# A nanobody against a Bacteroidota lipocalin-like protein

The surface this nanobody covers is a stretch of β-strands and adjoining loops on a lipocalin-like domain-containing protein from Bacteroidota. Exposed leucines and valines lie beside polar and charged side chains. All structures and binding changes described here come from computational prediction, with no laboratory measurement behind them.

Target sequence: MKFNTLKITAVALLSTLVTSCAQRLTGTWTVQRYETVTPGQQGVSLQNIGTMKFKNYGTGEKDLDYTVLGLTRAEHAPFKWTWNDGKYVSITGDDSVFSKTWIIIENKRNHQKWKSTDGTNHIQILELRK

Starting nanobody: QVQLQESGGGLVQAGGSLRLSCTTSGLTSSIPVYSWFRQAPGEEREFVGAISRSDGRTDYADSVKGRFTISRDNAKNTFYLQMNSLKTEDTAVYYCAALRISRKVAPIIIIYWGQGTQVTVSS

Modelled complex:
């Protein structure tokens, strides 16, 4: 009785942890903000530019439309992604500013905030919302 | 590195004309768009207009449409803002900007800004 009860409890805790990690990013996210931060200058700020859909097995689709300095861009393309234990998200696919490794700053069920750099003083921020 | 430098600002009477220049240096062949912005005291930067490097198409803010014209001289790495029929509300610091899309190790959208040139329109 005590031995069986402990065994059931341990299985339930492990199952909860595994499912919580894998499911947080899957689904369709609105790209709420893409921003670059350059010290001493006004950076790029794009808001509500479309969606990124993260599918099971590390695939996804992006449907983004945005304007920067009067240039309209459309990014409607598949991508691949990998999840590194809540620390990094790597996005690969087309030649896009979104296709890179992102550092996870916030990892919530309905909100993601990621940061990247180009090896200089330019910092990129990406925010996703469900 | 891309650098931008504005010139041609100054004091002008309402109804007058002024031409601003933006000289660019660095990797300008990777710049798809050049733009002009302006900022009046206590306000945020406001879009004035843009020009596509590849085909020369332009777009303008409604407040300046028909009065301002953007052009470029790719051989001189320079683009221009011709301002006609100037009004006192056109008084601002004018900034040129360039959009670069890096494709190297870490793809990024980069905006380069000039340091600004003052335009003052007196009545």

Residues are numbered sequentially along each chain, without an antibody numbering scheme. Substitutions are always in the binder, and each mutant is built from and compared with the working design, the best so far.

## CDR3 and the contacts around target Leu69

At the start, binder Ser35, Phe37, Ala97 and Ile111 surround target Leu69. CDR3 also reaches target Asp95, Val97, Lys100 and His122.

The first mutant has isoleucine in place of Leu99 and methionine in place of Arg103, both in CDR3, and predicted affinity is essentially unchanged. Ile99 keeps the contact with target Val68 and adds Leu69, which binder Ala97 stops touching. Met103 gives up the salt bridge to target Asp95 but packs against Asp95 and Ser96, while binder Pro107 gains packing on target Lys100. New packing may offset the lost charge pair. The starting sequence remains the working design.

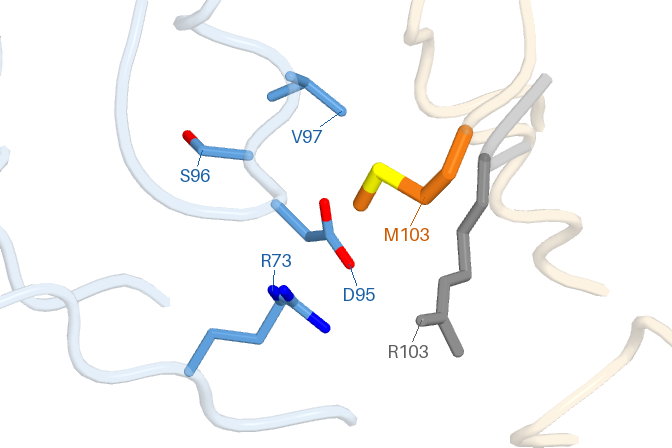
Methionine in place of Arg103 near target Asp95 and Ser96, with the old side chain gray, the new one orange and target residues blue. The close-ups each come from a single predicted structure, whose polar contacts are dashed; some don't hold up in repeat predictions, and the text doesn't count them.

Glycine in place of Ser35 in CDR1, with valine in place of Ile101 in CDR3, is predicted to diminish binding. Ser35 packs on target Leu69 and hydrogen-bonds to its backbone, while Ile101 only grazes target Arg73. The mutant has no reliable pose and is dropped. Losing the serine hydroxyl is a plausible cause, though the two changes cannot be separated.

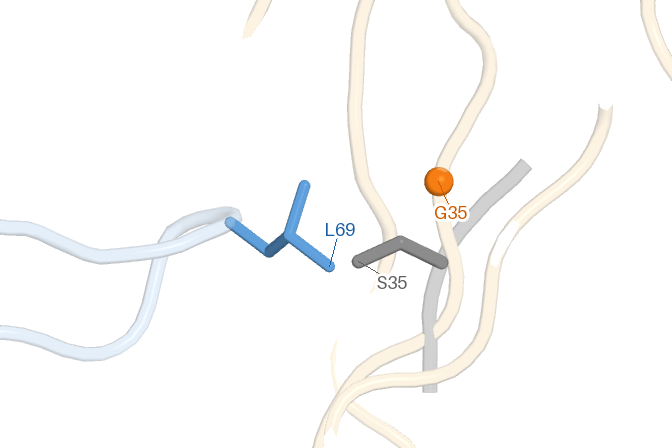
Glycine in place of Ser35 beside target Leu69.

Valine in place of Ile110 and threonine in place of Ile111, both in CDR3, are disfavored by the calculation and discarded. Ile110 rests on target His122, and Ile111 on Val44, Val68 and Leu69. The new contacts are uncertain, but a smaller, more polar threonine probably covers that hydrophobic patch less well.

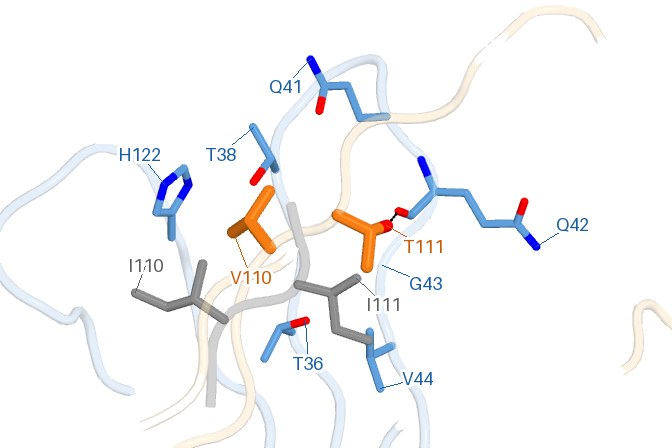
Valine in place of Ile110 and threonine in place of Ile111, near target Gln41, Val44 and His122.

With leucine in place of Ile101 and aspartate in place of Ile111, predicted affinity falls, and the working design stands. No dependable pose emerges. Position 101 has little contact to lose, whereas aspartate at 111 would bring a charge against target Val44, Val68 and Leu69, where shedding water is likely to be costly.

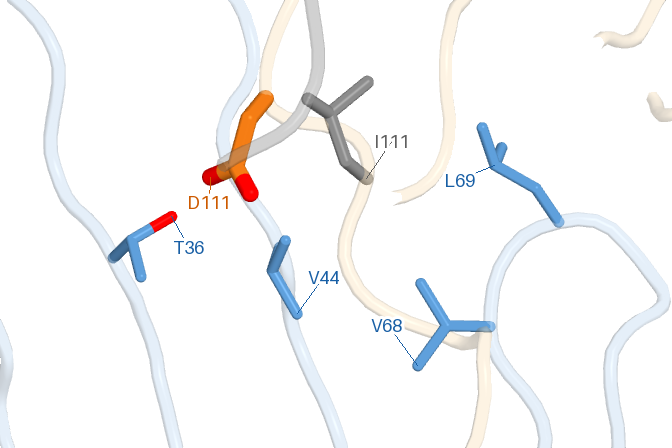
Aspartate in place of Ile111, overlaid on the working design's pose, with target Val44, Val68 and Leu69.

Valine in place of Ser35 and leucine in place of Ile110 are predicted to destabilize the complex, so neither is kept. Valine cannot make the serine's hydrogen bond to target Leu69, and leucine changes the shape presented to target His122. With the pose unresolved, either could be responsible.

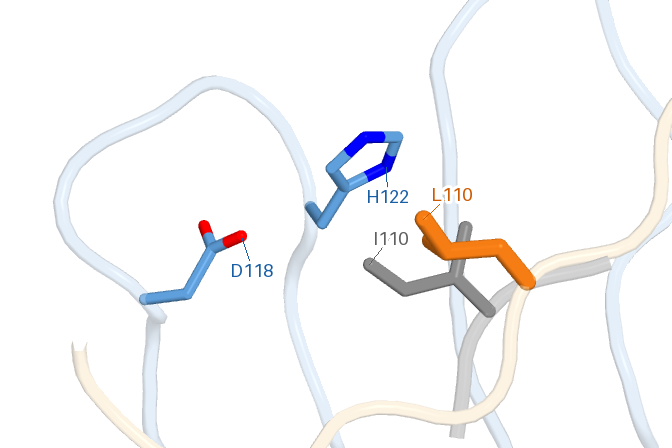
Leucine in place of Ile110 near target Asp118 and His122.

The calculation disfavors leucine in place of Ala98 combined with tyrosine in place of Arg103, and this CDR3 pair is set aside. Ala98 hardly reaches target Leu69, and Arg103 pairs with target Asp95. The mutant cannot be placed with confidence. Since the methionine mutant loses the same salt bridge without a net penalty, added bulk at either position may matter more than charge.

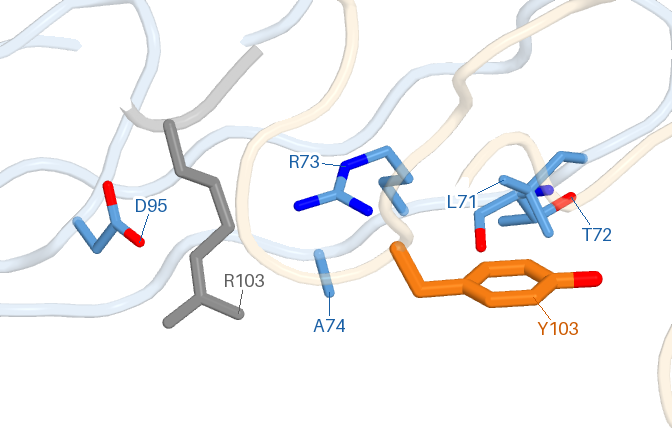
Tyrosine in place of Arg103, overlaid on the working design's pose, near target Arg73 and Asp95.

## CDR2, CDR3 and the target's loops

Asparagine in place of Ala50 in CDR2, together with asparagine in place of Pro107 in CDR3, is predicted to boost binding. Ala50 only brushes target Leu69 and Gly70, whereas Asn50 hydrogen-bonds to the backbone of both. Asn107 retains the proline's packing on target Ser96 and Val97 and its backbone bond to Lys100, and adds hydrogen bonds to the backbone of Ser96 and Ser99. Binder Ala106 also gains a backbone bond to target Lys100. Short amides suit exposed loop backbone, so both may contribute. This becomes the working design.

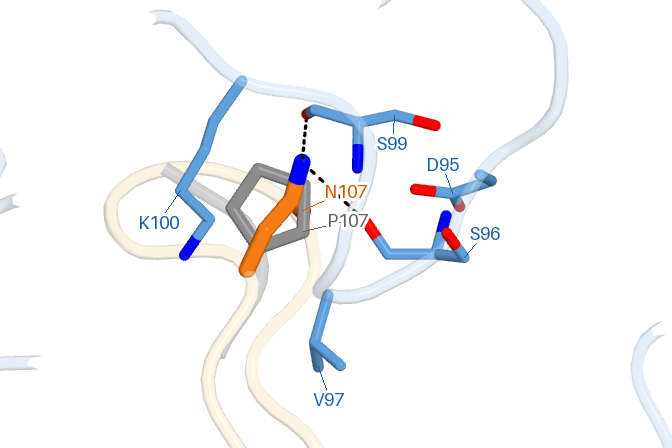
Asparagine in place of Pro107 beside target Ser96, Val97, Ser99 and Lys100.

With leucine in place of Asn50 and threonine in place of Ile110, predicted affinity falls sharply. No trustworthy pose remains, and the mutant is dropped. Leucine is close to asparagine in size but its side chain cannot hydrogen-bond to target Leu69 and Gly70. Threonine also offers less nonpolar surface to target His122.

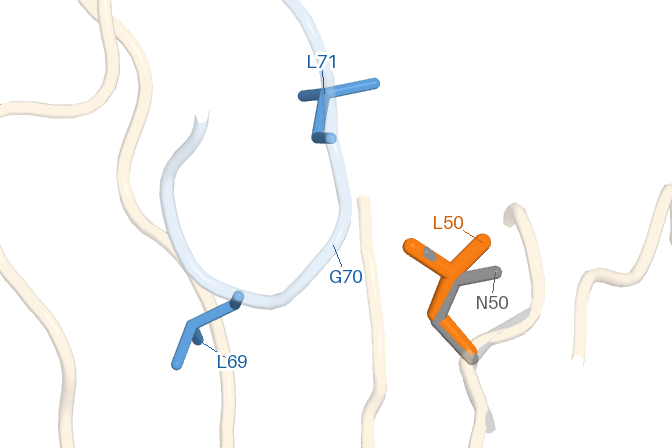
Leucine in place of Asn50, overlaid on the working design's pose, with target Leu69, Gly70 and Leu71.

Tryptophan in place of Ser35 and glutamine in place of Asn107 are predicted to diminish binding and are not retained. The pose is uncertain. An indole probably crowds the spot where serine bonds to target Leu69, and the longer amide may overshoot the backbone of target Ser96 and Ser99.

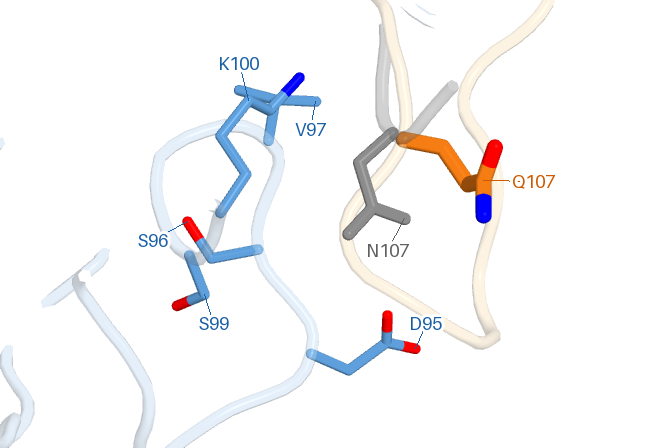
Glutamine in place of Asn107 near target Ser96, Ser99 and Lys100.

Glutamine in place of Ile108 and aspartate in place of Ile110, both in CDR3, leave predicted binding about level. Ile108 packs on target His122 and Gln124, and Ile110 on His122. Both new residues hydrogen-bond to His122, and Gln108 still packs against it. This histidine seems to accept polar partners about as readily as nonpolar ones. The working design stays as it is.

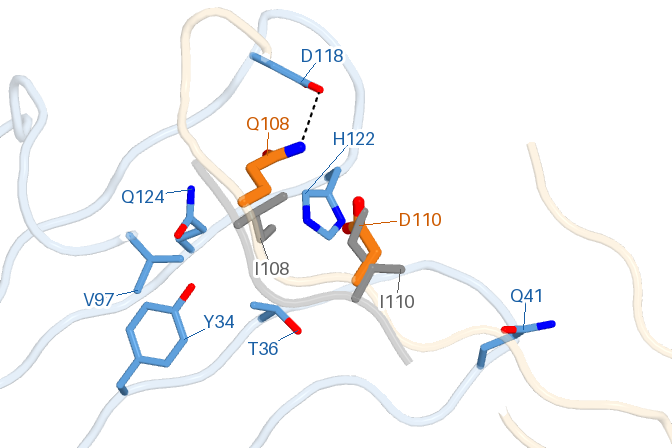
Glutamine in place of Ile108 and aspartate in place of Ile110, near target His122 and Gln124.

Glutamine in place of Asn50, with phenylalanine in place of Ile111, is strongly disfavored by the calculation and discarded. There is no reliable pose to inspect. Glutamine keeps the amide but may hold it too far out for the backbone of target Leu69 and Gly70, and a rigid ring may fit poorly among target Val44, Val68 and Leu69.

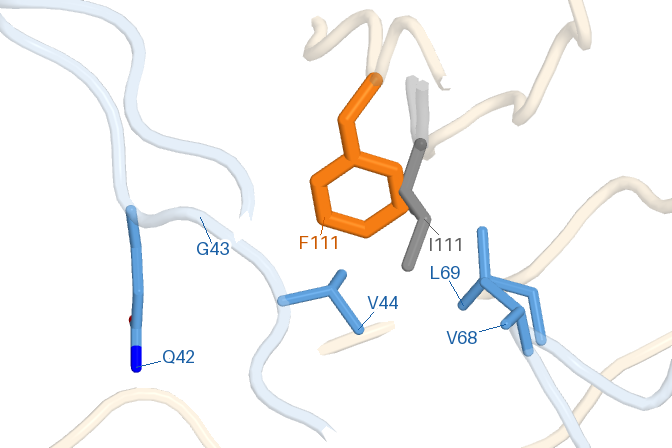
Phenylalanine in place of Ile111 near target Val44, Val68 and Leu69.

## CDR3 around target Val97 and Asp118

Phenylalanine in place of Ile101 and leucine in place of Ile109, both in CDR3, are predicted to stabilize the complex. Where Ile101 barely reaches target Arg73, the larger ring packs on target Asp95, Ser96 and Val97, plausibly filling unused space. Leu109 keeps target Tyr66 and Val97, loses Val44 and Val68, and gains a backbone hydrogen bond to Thr36. Both substitutions enter the working design.

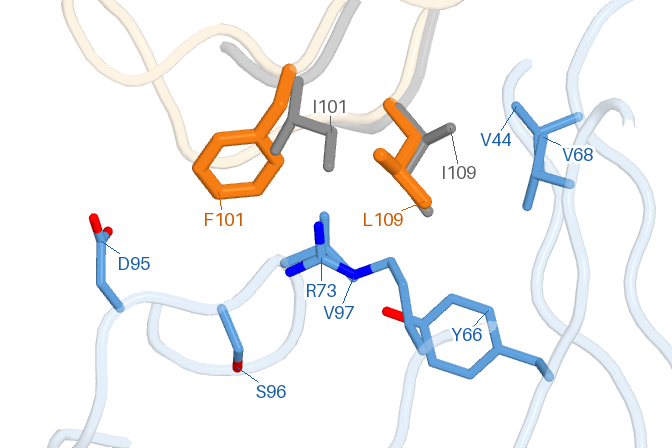
Phenylalanine in place of Ile101 and leucine in place of Ile109, with target Tyr66, Asp95, Ser96 and Val97.

With tyrosine in place of Phe101 and proline in place of Asn107, predicted affinity rises. Tyr101 hydrogen-bonds to target Asp95 and still packs on Asp95 and Val97. The restored proline gives up the asparagine's hydrogen bonds, at this stage to target Asp95 and the Ser96 backbone, but packs on Ser96 and Val97 and keeps the backbone bond to Lys100. Binder Ala106 loses contact with target Asp118. Tyrosine may take over the polar role while proline stiffens the loop. The pair is carried forward, so Asn107 appears dispensable in this setting.

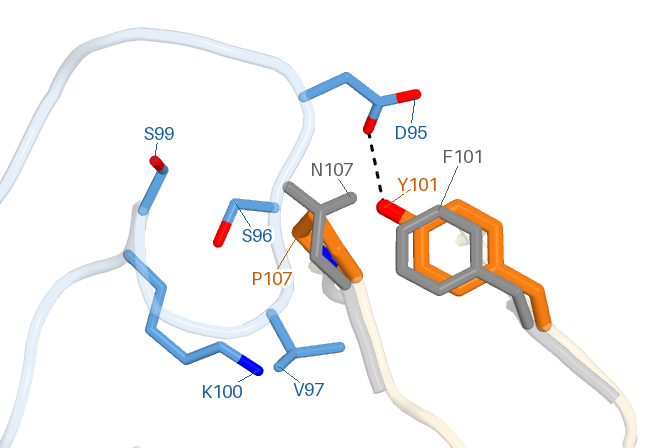
Tyrosine in place of Phe101 and proline in place of Asn107, near target Asp95, Ser96, Val97 and Lys100.

The calculation favors lysine in place of Ile108 together with methionine in place of Leu109. Ile108 packs on target Thr36, His122 and Gln124. Lysine keeps Gln124 and reaches Asp118 to form a salt bridge. Leu109 by now packs only on target Val97, whereas methionine also touches Tyr34, Val44, Tyr66 and Val68, preserving the backbone bond to Thr36. Its flexible chain seems well suited to this hydrophobic pocket. Binder Tyr101 shifts its packing and hydrogen bond from target Asp95 to Arg73, and Pro107 gains packing on target Lys100. This is the new working design.

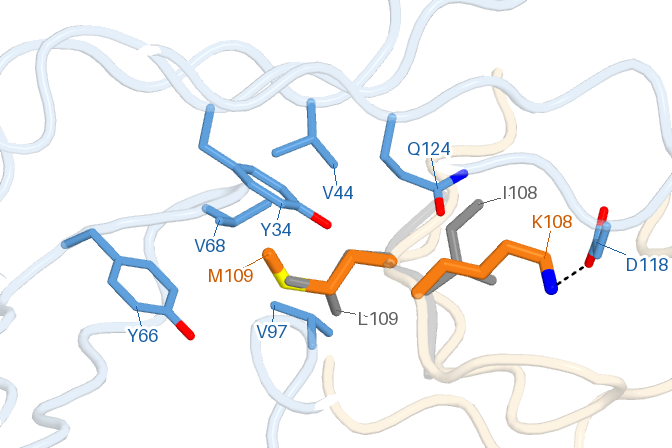
Lysine in place of Ile108 and methionine in place of Leu109, with target Tyr34, Val44, Tyr66, Val68 and Asp118.

Tyrosine in place of Lys108 and valine in place of Ile110 are predicted to diminish binding. Tyr108 packs on target Gln124 but cannot replace the salt bridge to Asp118, and Val110 leaves target His122 for Thr38 and Gln41. Binder Tyr101 loses its hydrogen bond to target Arg73, while binder Val105 and Ala106 lose target Asp118 and Lys100 respectively. The spread of losses suggests a shift in CDR3, and neither substitution is kept.

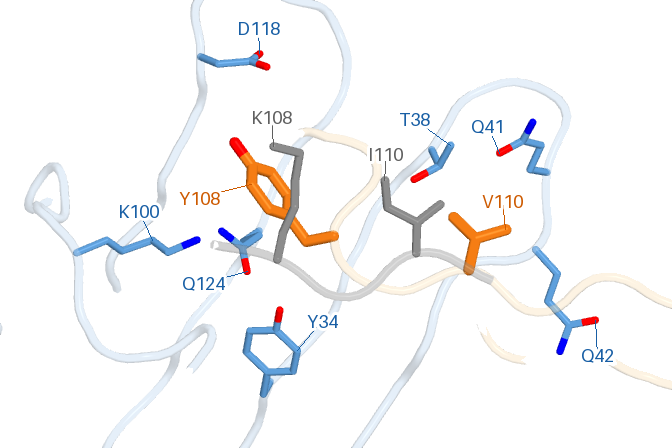
Tyrosine in place of Lys108 and valine in place of Ile110, near target Thr38, Gln41, Asp118 and Gln124.

Predicted affinity falls with phenylalanine in place of Tyr101 and tyrosine in place of Lys108. Phe101 still packs on target Arg73 but has no hydroxyl to bond with it. Tyr108 now hydrogen-bonds to target Asp118 and His122 and packs on both and on Gln124. These neutral contacts apparently fail to make up for losing the salt bridge and the Arg73 bond together, so the working design is unchanged.

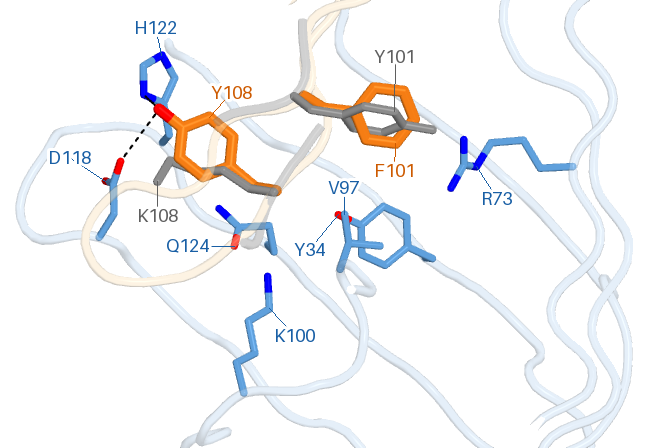
Phenylalanine in place of Tyr101 and tyrosine in place of Lys108, with target Arg73, Asp118, His122 and Gln124.

Leucine in place of Ala97 and glutamate in place of Ile110, both in CDR3, are predicted to destabilize the complex. Ala97 packs on target Leu69, yet the larger leucine only grazes Leu69 and Val44. Glu110 keeps target His122 but brings a like charge near Asp118. Binder Ser35 and Asn50 lose their hydrogen bonds to the backbone of target Leu69 and Gly70 respectively, and binder Phe47 loses Gly70. New contacts, including binder Arg45 with target Gln42 and binder Tyr101 with target Asp95, do not appear to compensate. Crowding and repulsion may both contribute, and the mutant is dropped.

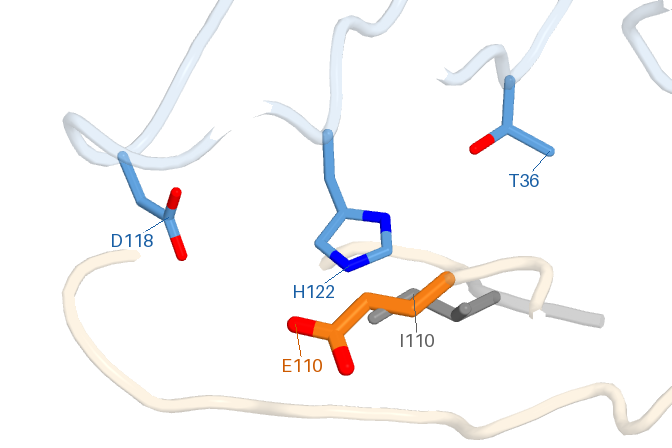
Glutamate in place of Ile110 near target Thr36, Asp118 and His122.

## The whole interface

The best design overall carries asparagine in place of Ala50, tyrosine in place of Ile101, lysine in place of Ile108 and methionine in place of Ile109. Its interface is modelled with confidence, and its predicted binding is far better than that of the start.

Final nanobody: QVQLQESGGGLVQAGGSLRLSCTTSGLTSSIPVYSWFRQAPGEEREFVGNISRSDGRTDYADSVKGRFTISRDNAKNTFYLQMNSLKTEDTAVYYCAALRYSRKVAPKMIIYWGQGTQVTVSS

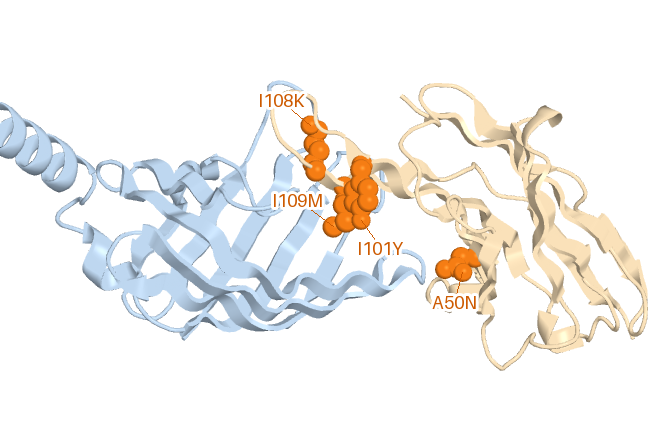
The final complex, with the target pale blue, the binder pale orange and side chains that differ from the start as orange spheres.

## What this target wants

Every mutant pairs two substitutions, so preferences at single positions are inferences. Around target Leu69 and Gly70, the predictions favor short polar side chains that reach the backbone, as binder Ser35 and Asn50 do. These sit within a nonpolar surround of binder Phe37, Phe47, a small Ala97 and Ile111, which also covers target Val44 and Val68.

Along CDR3, the predictions favor tyrosine at 101 near target Arg73 and Asp95, proline at 107 against the Ser96 to Lys100 loop, a positive charge at 108 for Asp118, and a long, flexible hydrophobe at 109 for the pocket lined by Tyr34, Val44, Tyr66, Val68 and Val97. The salt bridge from binder Arg103 to target Asp95 looks more negotiable. So does binder Ile110 on target His122, though no mutant that replaces it comes out ahead.

The calculations argue against removing the hydrogen-bonding groups at binder 35 and 50 or enlarging those side chains, adding bulk at 97 or 98, putting polar or aromatic residues at 111, and trading Lys108 for tyrosine. They also caution against an acid at 110 that reaches toward target Asp118, although aspartate is tolerated there alongside Gln108.